Antibody Fv design against a HypC/HybG/HupF family chaperone

The target is a small bacterial chaperone of the HypC/HybG/HupF family, which helps hydrogenases mature.

Target sequence: MCMAIPSQIRSIDGVNATVECFGVSRVVNLMLLPEPAAVGDYVIVQAGGFAMEKLEPADALEALDYFARVLVEP

Starting Fv: VH: QVQLVQSGSELKKPGASVRISCKASGYTFTDNIMNWVRQAPGQGLEWMGWILVDRGKPTYAQAFTGRFVFSLDTSVNTAYLQINSLEAGDTAVYYCARFDDDLLPALAYWGQGTLVTVSS VL: QSALTQPPSASGSPGQSVTISCTGTSSDVGGLNYASWYQQHPGSAPKLIIYEVSKRPSGVPDRFSGSKSGNTASLTVSGLQAEDEADYYCSSVLYGGKLVFGGGTKLTVL

Computed backbone of the complex, before any changes:
């Protein structure tokens, strides 16, 4: 389950968005997101490809910085 | 496997409060979302909203933005629905339910329901 | 907001087929691509029987089937049995993260 790692919206087409997480792109569904989304927003994606939550940029960048350190930490 | 076990039925007077519990087992509680659904006697299912368990962030359906409060105690894998200032119209069965990760957005797992009766 | 409309009742004899409709009333419903169906017996919690229009969860008999056409989803119960007597609810997602249920259909087995 892809929890807690934010993905950034790169483009939006109707209810679908292309998101990027650590250089990997995928298409996600925005229908379950309770607030409007825009290009550049950070979202948490559940299994099944639905965005469930929009994060504030500072919170998203903090999470991404943490995961980047965990993956590459000596 | 996945089980959602709710607290027992409640009989309350108007103006009181009630808190319904939903204890989860068989999965990682913080990796999922808990939904609440109301069913008044002889009526259909009504989605009340959900809570993001990992962040403690509730989302309420419009009709439930006020007297209804979703909360969690992750130390005992339990979600709560609190109803404040109870009214006769709150008499209903209340269900907790969650999505399955592969079946989103379908509610694959349901608690047994908790009957709340509000009577003078 | 849009609603899902179901007939209030349906009936059939054992061994027959019955189809229950679920019609979305607005574009907010998203064309019912995520329509789900729930079975509820008296005194029991709803049970998911169809998701994503036509898919069955593990353990649901294949005599339950789902389809859609336009803005109408359909549940078909073939080989009708006495235990199929229950209330049936369709569900979908509205744009903006709202789940919605139809008003329910009481299925009677004659």
């Amino acid at each position: 389950m892809c929890m807690a790692i934010p993905s950034q919206i790169r483009s939006i087409d109707g209810v679908n968005a292309t998101v990027e997480c650590f250089g990997v792109s995928r298409v996600v569904n925005l229908m379950l997101l309770p607030e409007p989304a825009a290009v550049g927003d950070y979202v948490i994606v559940q299994a099944g490809g639905f965005a469930m939550e929009k994060l504030e940029p500072a919170d998203a960048l903090e999470a991404l910085d943490y995961f980047a350190r965990v993956l590459v930490e000596p | 496997q996945v089980q959602l076990v709710q607290s027992g039925s409640e009989l309350k007077k108007p103006g009181a409060s009630v808190r319904i519990s939903c204890k989860a087992s068989g999965y990682t509680f913080t990796d999922n979302i808990m939904n609440w659904v109301r069913q008044a006697p002889g009526q259909g299912l009504e989605w009340m909203g959900w809570i993001l368990v990992d962040r403690g962030k509730p989302t309420y359906a419009q009709a439930f933005t006020g007297r209804f409060v979703f909360s969690l105690d992750t130390s005992v894998n339990t979600a709560y629905l609190q109803i404040n200032s109870l009214e006769a119209g709150d008499t209903a069965v209340y269900y907790c339910a969650r999505f399955d990760d592969d079946l989103l957005p379908a509610l694959a797992y349901w608690g047994q329901g908790t009957l709340v009766t509000v009577s003078s | 907001q849009s609603a899902l409309t179901q007939p209030p009742s349906a009936s059939g004899s054992p061994g027959q087929s019955v189809t229950i409709s679920c019609t979305g009333t607005s574009s907010d419903v998203g064309g019912l691509n995520y329509a789900s169906w729930y079975q509820q017996h008296p005194g029991s919690a709803p049970k998911l029987i169809i998701y994503e229009v036509s898919k069955r969860p593990s353990g649901v008999p294949d005599r339950f089937s789902g389809s859609k056409s336009g803005n109408t989803a359909s549940l078909t119960v073939s080989g009708l049995q006495a235990e199929d007597e229950a209330d049936y609810y369709c569900s979908s997602v509205l744009y903006g993260g709202k789940l919605v249920f139809g008003g329910g259909t009481k299925l009677t087995v004659l």

The site spans strands and loops, with the target's hydrophobic Met31, Leu32, Phe50 and Met52 flanked by polar Asn29 and Gln46 and acidic Glu35 and Glu53. Residues are numbered sequentially along each chain, not by an antibody scheme. All structures and binding effects described here are computed, and none has been measured.

1. Light-chain Y34D/Y95Q decreases predicted affinity relative to the starting design, which remains the current lead. In CDR-L1, Tyr34 hydrogen-bonds to target Asn29 and rests against Phe50, while Tyr95 in CDR-L3 contacts target Val15. The candidate has no reliable pose. Trading two rings for smaller polar groups probably costs hydrophobic contact, though either mutation could be responsible.

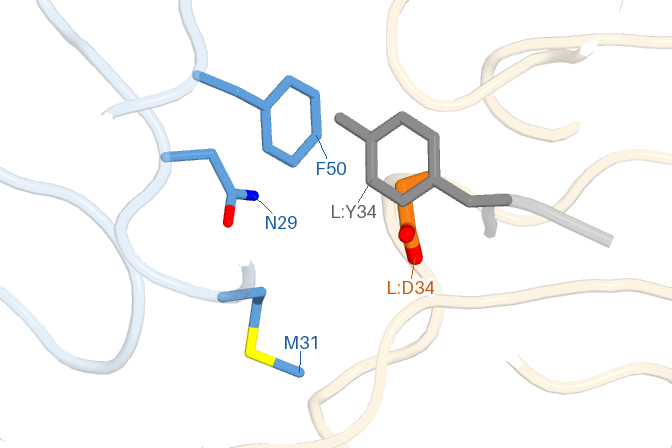
Light-chain Y34D is shown with target Asn29, Met31 and Phe50, with the old side chain in gray, the new one in orange and target residues in blue. Dashes in these pictures mark polar contacts in a single prediction; the description keeps to bonds found in a majority of the models.

2. Light-chain G96R/G97L leaves predicted affinity about the same, and the lead is unchanged. Both CDR-L3 glycines form backbone hydrogen bonds with target Met31, and both replacements keep them. Arg96 also reaches target Pro36, Leu97 lies against Leu32 and Pro34, and heavy-chain Leu104 picks up target Met52. There is evidently room for side chains here, but the added contacts bring no net gain.

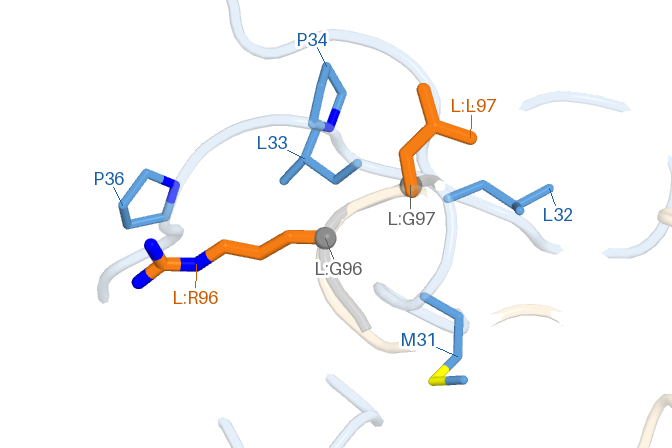
Light-chain G96R/G97L is shown with target Met31, Leu32, Leu33, Pro34 and Pro36.

3. Heavy-chain D31F/F99L scores level with the current lead and is not kept. Position 31 in CDR-H1 only grazes target Gln46, whether Asp or Phe. In CDR-H3, Leu99 loses the faint contact that Phe99 makes with target Met52, while light-chain Tyr34 gains target Met31. Neither mutated position is much engaged in this pose, which may explain the indifference.

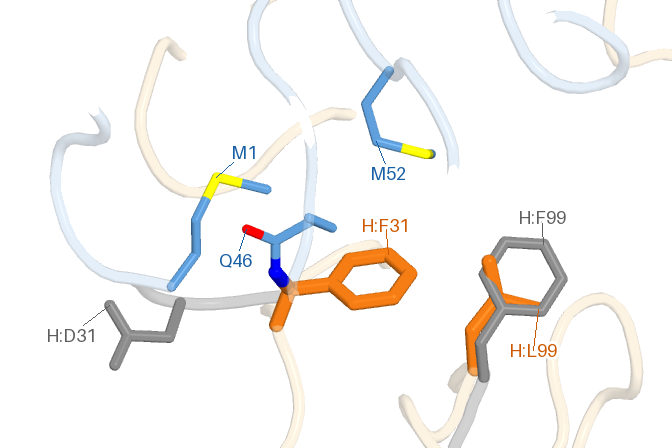
Heavy-chain D31F/F99L is shown with target Met1, Gln46 and Met52, with the old binder laid onto the new pose.

4. With light-chain G96F, predicted affinity increases greatly, and the candidate becomes the current lead. Gly96 bonds to the backbone of target Met31, whereas Phe96 only brushes Met31, Leu33 and Pro34. Light-chain Tyr34 gains target Met31, and Tyr95 loses Val15. The single mutation earns the credit, but these contacts hardly explain so large an effect. The ring may cover a nonpolar patch, or replacing glycine may stiffen CDR-L3.

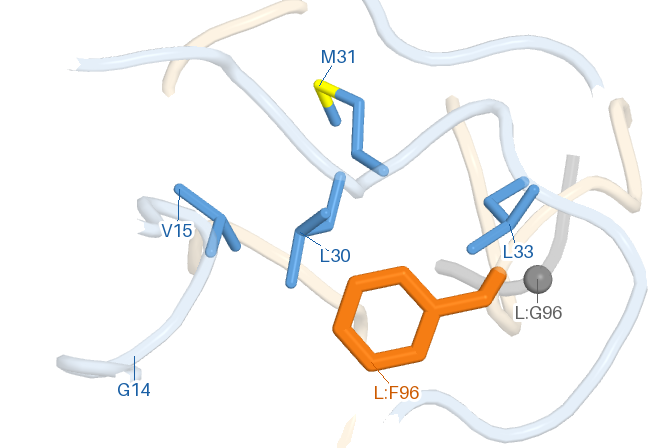
Light-chain G96F is shown with target Gly14, Val15, Leu30, Met31 and Leu33.

5. Heavy-chain N32Y with light-chain L99F is inferior by the score and is dropped. Position 32 in CDR-H1 makes no lasting target contact as Asn or Tyr. In CDR-L3, Leu99 lightly touches target Leu32 and Phe99 does not, although light-chain Tyr95 gains target Val15 and Met31. The contacts offer little explanation, but the larger rings may disturb packing within the Fv.

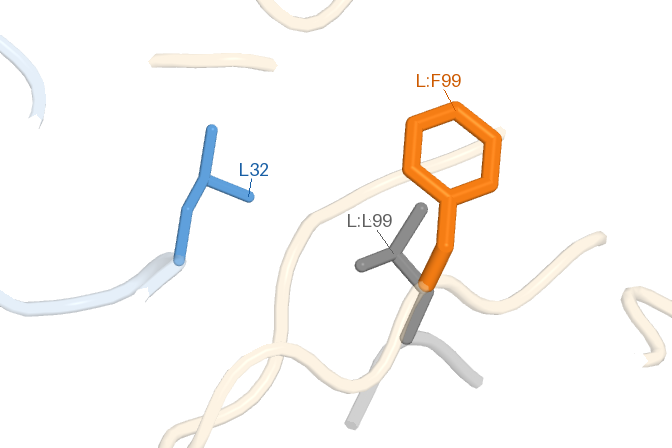
Light-chain L99F is shown with target Leu32.

6. For heavy-chain N32Y/L104I, predicted affinity decreases and the lead stands. Tyr32 again stays clear of the target. Leu104 in CDR-H3 sits against target Phe50, a contact Ile104 fails to hold, perhaps because branching nearer the backbone changes its reach. Light-chain Tyr95 gains target Val15 and Met31, and Phe96 gains a backbone hydrogen bond to Met31, without making up the difference.

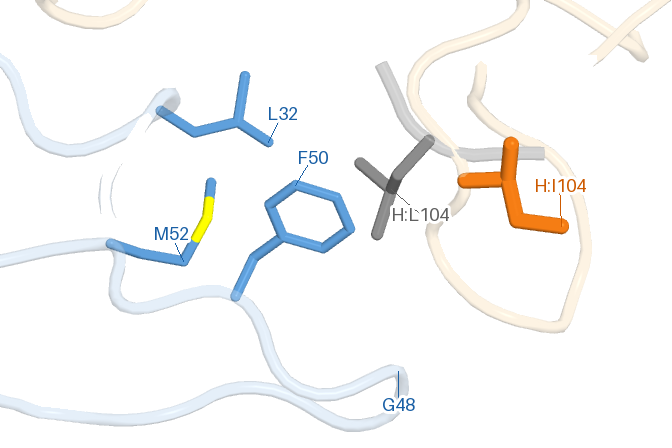
Heavy-chain L104I is shown with target Leu32, Gly48, Phe50 and Met52.

7. Light-chain V93T sharply decreases predicted affinity and is discarded. Val93 in CDR-L3 nestles against target Met31 and Leu32, but Thr93 keeps only Met31, even as light-chain Tyr95 gains target Val15 and Met31. Threonine has nearly the shape of valine, with a hydroxyl in place of one methyl. The likely cost is therefore a polar group in a hydrophobic spot.

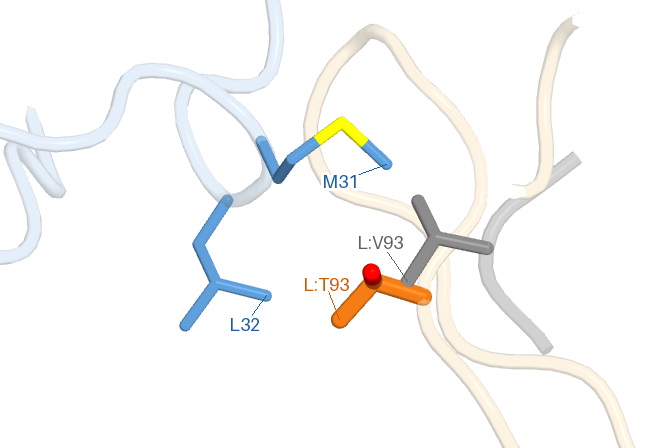
Light-chain V93T is shown with target Met31 and Leu32.

8. Heavy-chain P105D with light-chain G97A is far inferior by the score, so neither is kept. In the lead, Pro105 of CDR-H3 contacts target Leu32 and Gly97 bonds to the backbone of target Met31. The candidate cannot be placed with confidence. Since position 97 accepts the larger leucine in candidate 2, suspicion falls on Asp105, which removes proline's rigidity and would bring a charge to a nonpolar surface. The pairing leaves this unproven.

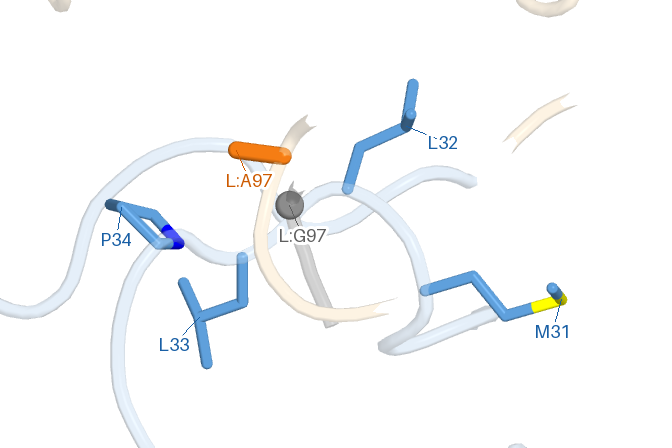
Light-chain G97A is shown with target Met31, Leu32, Leu33 and Pro34.

9. Light-chain F96K causes a large decrease in predicted affinity, and Phe96 stays. The ring skims target Met31, Leu33 and Pro34, whereas lysine yields no dependable pose. A flexible, charged chain is probably a poor substitute for a flat nonpolar face. Arg96 is tolerated in place of glycine in candidate 2, so positive charge alone is unlikely to be the cause.

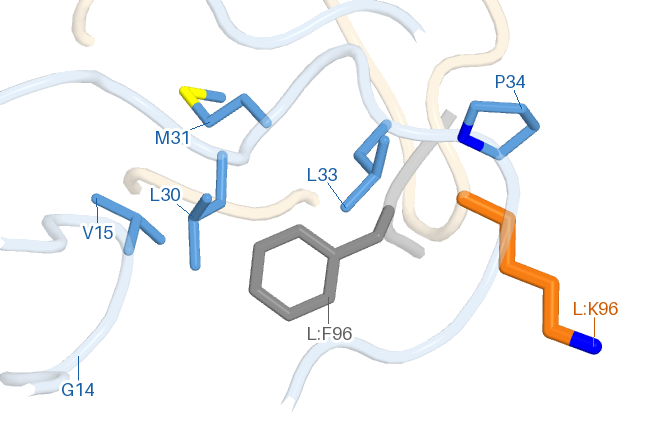
Light-chain F96K is shown with target Gly14, Val15, Leu30, Met31, Leu33 and Pro34.

10. Heavy-chain D54L/L103G increases predicted affinity, making this the current lead. Asp54 in CDR-H2 lies near the like charge of target Glu53, while neutral Leu54 grazes Met3, Ala4 and Gln46. In CDR-H3, Leu103 has no stable contact, and Gly103 just reaches target Ala47 and Phe50. Heavy-chain Asp102 gains a backbone hydrogen bond to target Gly48, and Leu52 settles against Gln46 and Met52. Heavy-chain Leu104 loses target Phe50, and light-chain Tyr34 loses Met31. Relief of repulsion and a more pliable loop may both contribute.

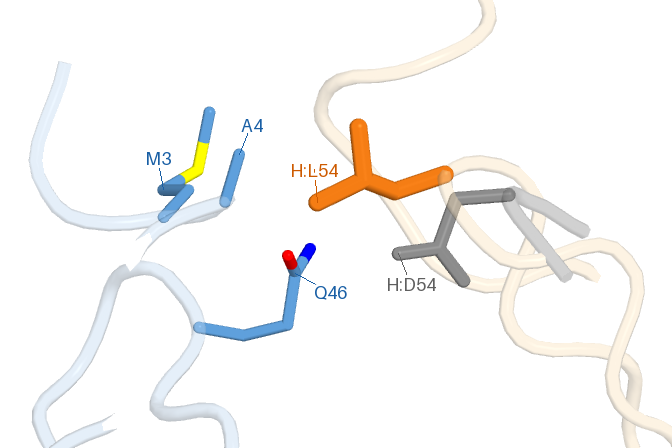
Heavy-chain D54L is shown with target Met3, Ala4 and Gln46.

11. Heavy-chain N32Y/L107F is superior by the score and takes over as the current lead. Tyr32, like Asn32, only skims target Gln46, and position 107 in CDR-H3 stays off the target as Leu or Phe. Heavy-chain Lys57 gains a salt bridge to target Glu53, and Leu104 recovers Phe50. Light-chain Tyr95 loses target Val15 and Met31, and Phe96 loses its backbone bond to Met31. The benefit seems indirect, perhaps through loop support. N32Y also appears in two inferior candidates, so its own value is unclear.

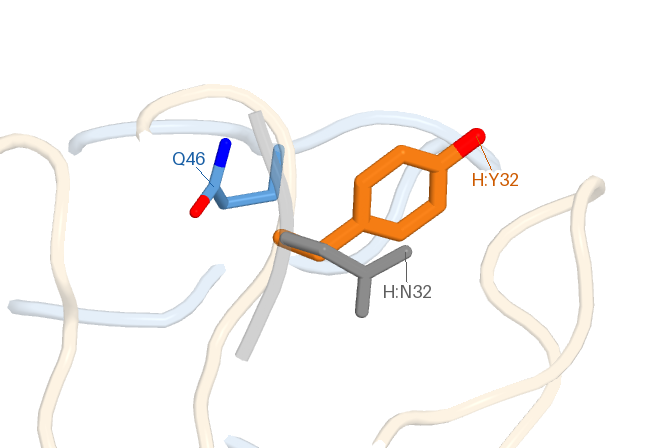
Heavy-chain N32Y is shown with target Gln46.

12. Under heavy-chain D102E with light-chain G97T, predicted affinity decreases, and both are set aside. Glu102 keeps the backbone hydrogen bond that Asp102 makes with target Gly48. Thr97 loses the bond from Gly97 to target Met31 and only brushes Met31 through Pro34. Heavy-chain Leu104 also loses target Phe50, while light-chain Tyr95 regains Val15. Leu97 keeps the Met31 bond in candidate 2, so threonine's branching next to the backbone may matter more than its size.

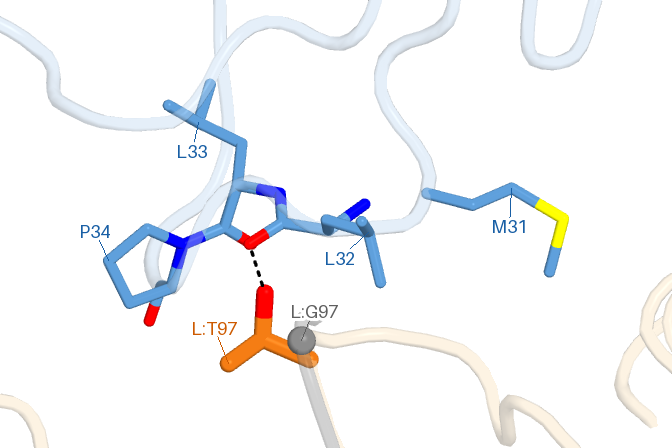
Light-chain G97T is shown with target Met31, Leu32, Leu33 and Pro34.

13. Light-chain V29F/F96W makes no clear difference to predicted affinity and is not adopted. In CDR-L1, Val29 lightly touches target Val15 and Met31, and Phe29 only Met31. Phe96 by now lies along target Pro34, Glu35 and Pro36, whereas Trp96 holds just Pro34. Another aromatic ring appears acceptable here, with no evident reward for extra bulk.

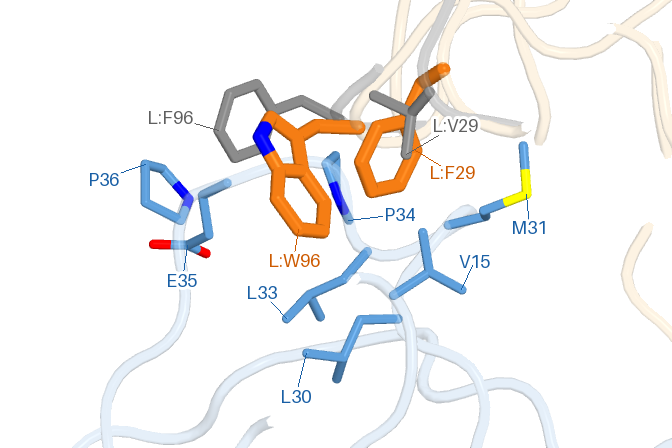
Light-chain V29F/F96W is shown with target Val15, Leu30, Met31, Leu33, Pro34, Glu35 and Pro36.

14. Heavy-chain I33H/G103Y decreases predicted affinity steeply, leaving the lead in place. In CDR-H1, the more polar His33 contacts target Met52 as Ile33 does. Tyr103 loses the light contacts of Gly103 with target Ala47, Gly48 and Phe50. Heavy-chain Asp102 loses its bond to target Gly48, and Leu52 loses Gln46 and Met52. Heavy-chain Arg55 gains target Leu55 and a salt bridge to Asp59, and Lys57 pairs with Glu35, without compensating. The lost Asp102 and Leu52 contacts are those gained in candidate 10, suggesting that bulk at 103 hinders this fit, though His33 may share the blame.

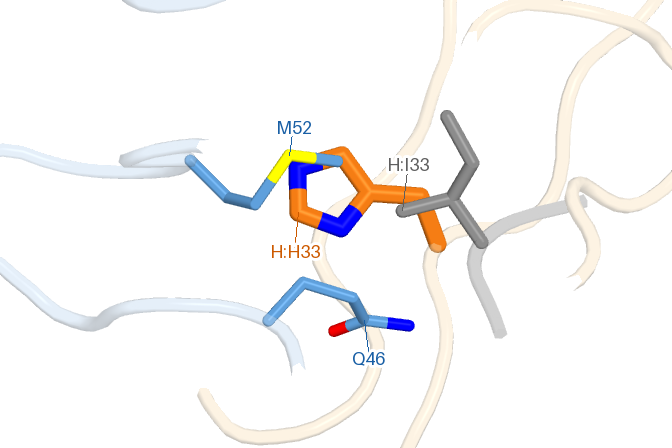
Heavy-chain I33H is shown with target Gln46 and Met52.

15. Heavy-chain R55F/D102S is markedly inferior by the score and is not carried forward. Arg55 in CDR-H2 forms a salt bridge with target Glu53, which Phe55 exchanges for contact with Ile44. Ser102 preserves the backbone bond to target Gly48. The missing charge pair is the likelier cause, although a role for the Asp102 side chain cannot be excluded.

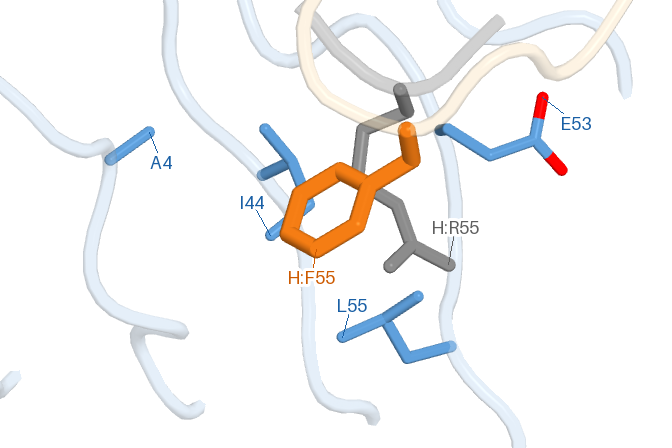
Heavy-chain R55F is shown with target Ala4, Ile44, Glu53 and Leu55.

The best design is candidate 11, carrying light-chain G96F and heavy-chain N32Y/D54L/L103G/L107F. Its predicted affinity is far above that of the starting design, and its interface is modelled with moderate confidence.

Final Fv: VH: QVQLVQSGSELKKPGASVRISCKASGYTFTDYIMNWVRQAPGQGLEWMGWILVLRGKPTYAQAFTGRFVFSLDTSVNTAYLQINSLEAGDTAVYYCARFDDDGLPAFAYWGQGTLVTVSS VL: QSALTQPPSASGSPGQSVTISCTGTSSDVGGLNYASWYQQHPGSAPKLIIYEVSKRPSGVPDRFSGSKSGNTASLTVSGLQAEDEADYYCSSVLYFGKLVFGGGTKLTVL

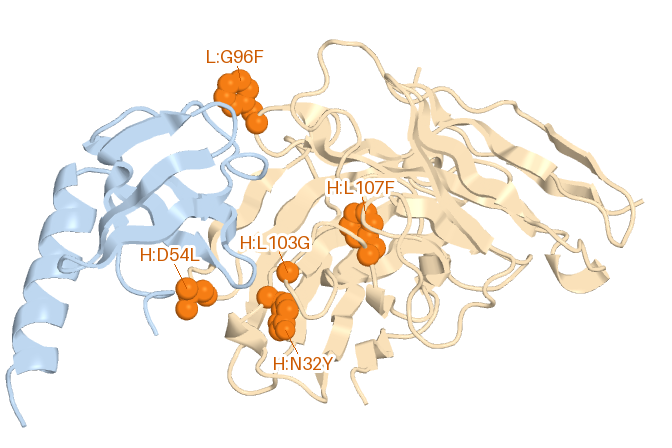
The whole final complex is shown with the target in pale blue, the binder in pale orange and the side chains that differ from the start as orange spheres.

The predictions favor nonpolar cover for target Met31, Leu32, Phe50 and Met52. This comes from light-chain Val93 and Tyr34, which also hydrogen-bonds to target Asn29, and from heavy-chain Ile33, Trp50, Leu52, Phe99, Leu104 and Pro105. The clearest single-mutation evidence supports an aromatic ring at light-chain 96, beside target Pro34 to Pro36, and a nonpolar side chain at light-chain 93.

On weaker evidence from paired mutations, the predictions favor positive heavy-chain Arg55 and Lys57 facing target Glu53, a neutral residue at heavy-chain 54 and glycine at heavy-chain 103. They also favor keeping the backbone hydrogen bonds from light-chain Gly97 to target Met31 and from heavy-chain Asp102 to target Gly48. The changes to avoid are polar or charged groups against the hydrophobic patch, lysine at light-chain 96 and, probably, an acid near target Glu53 or bulk at heavy-chain 103.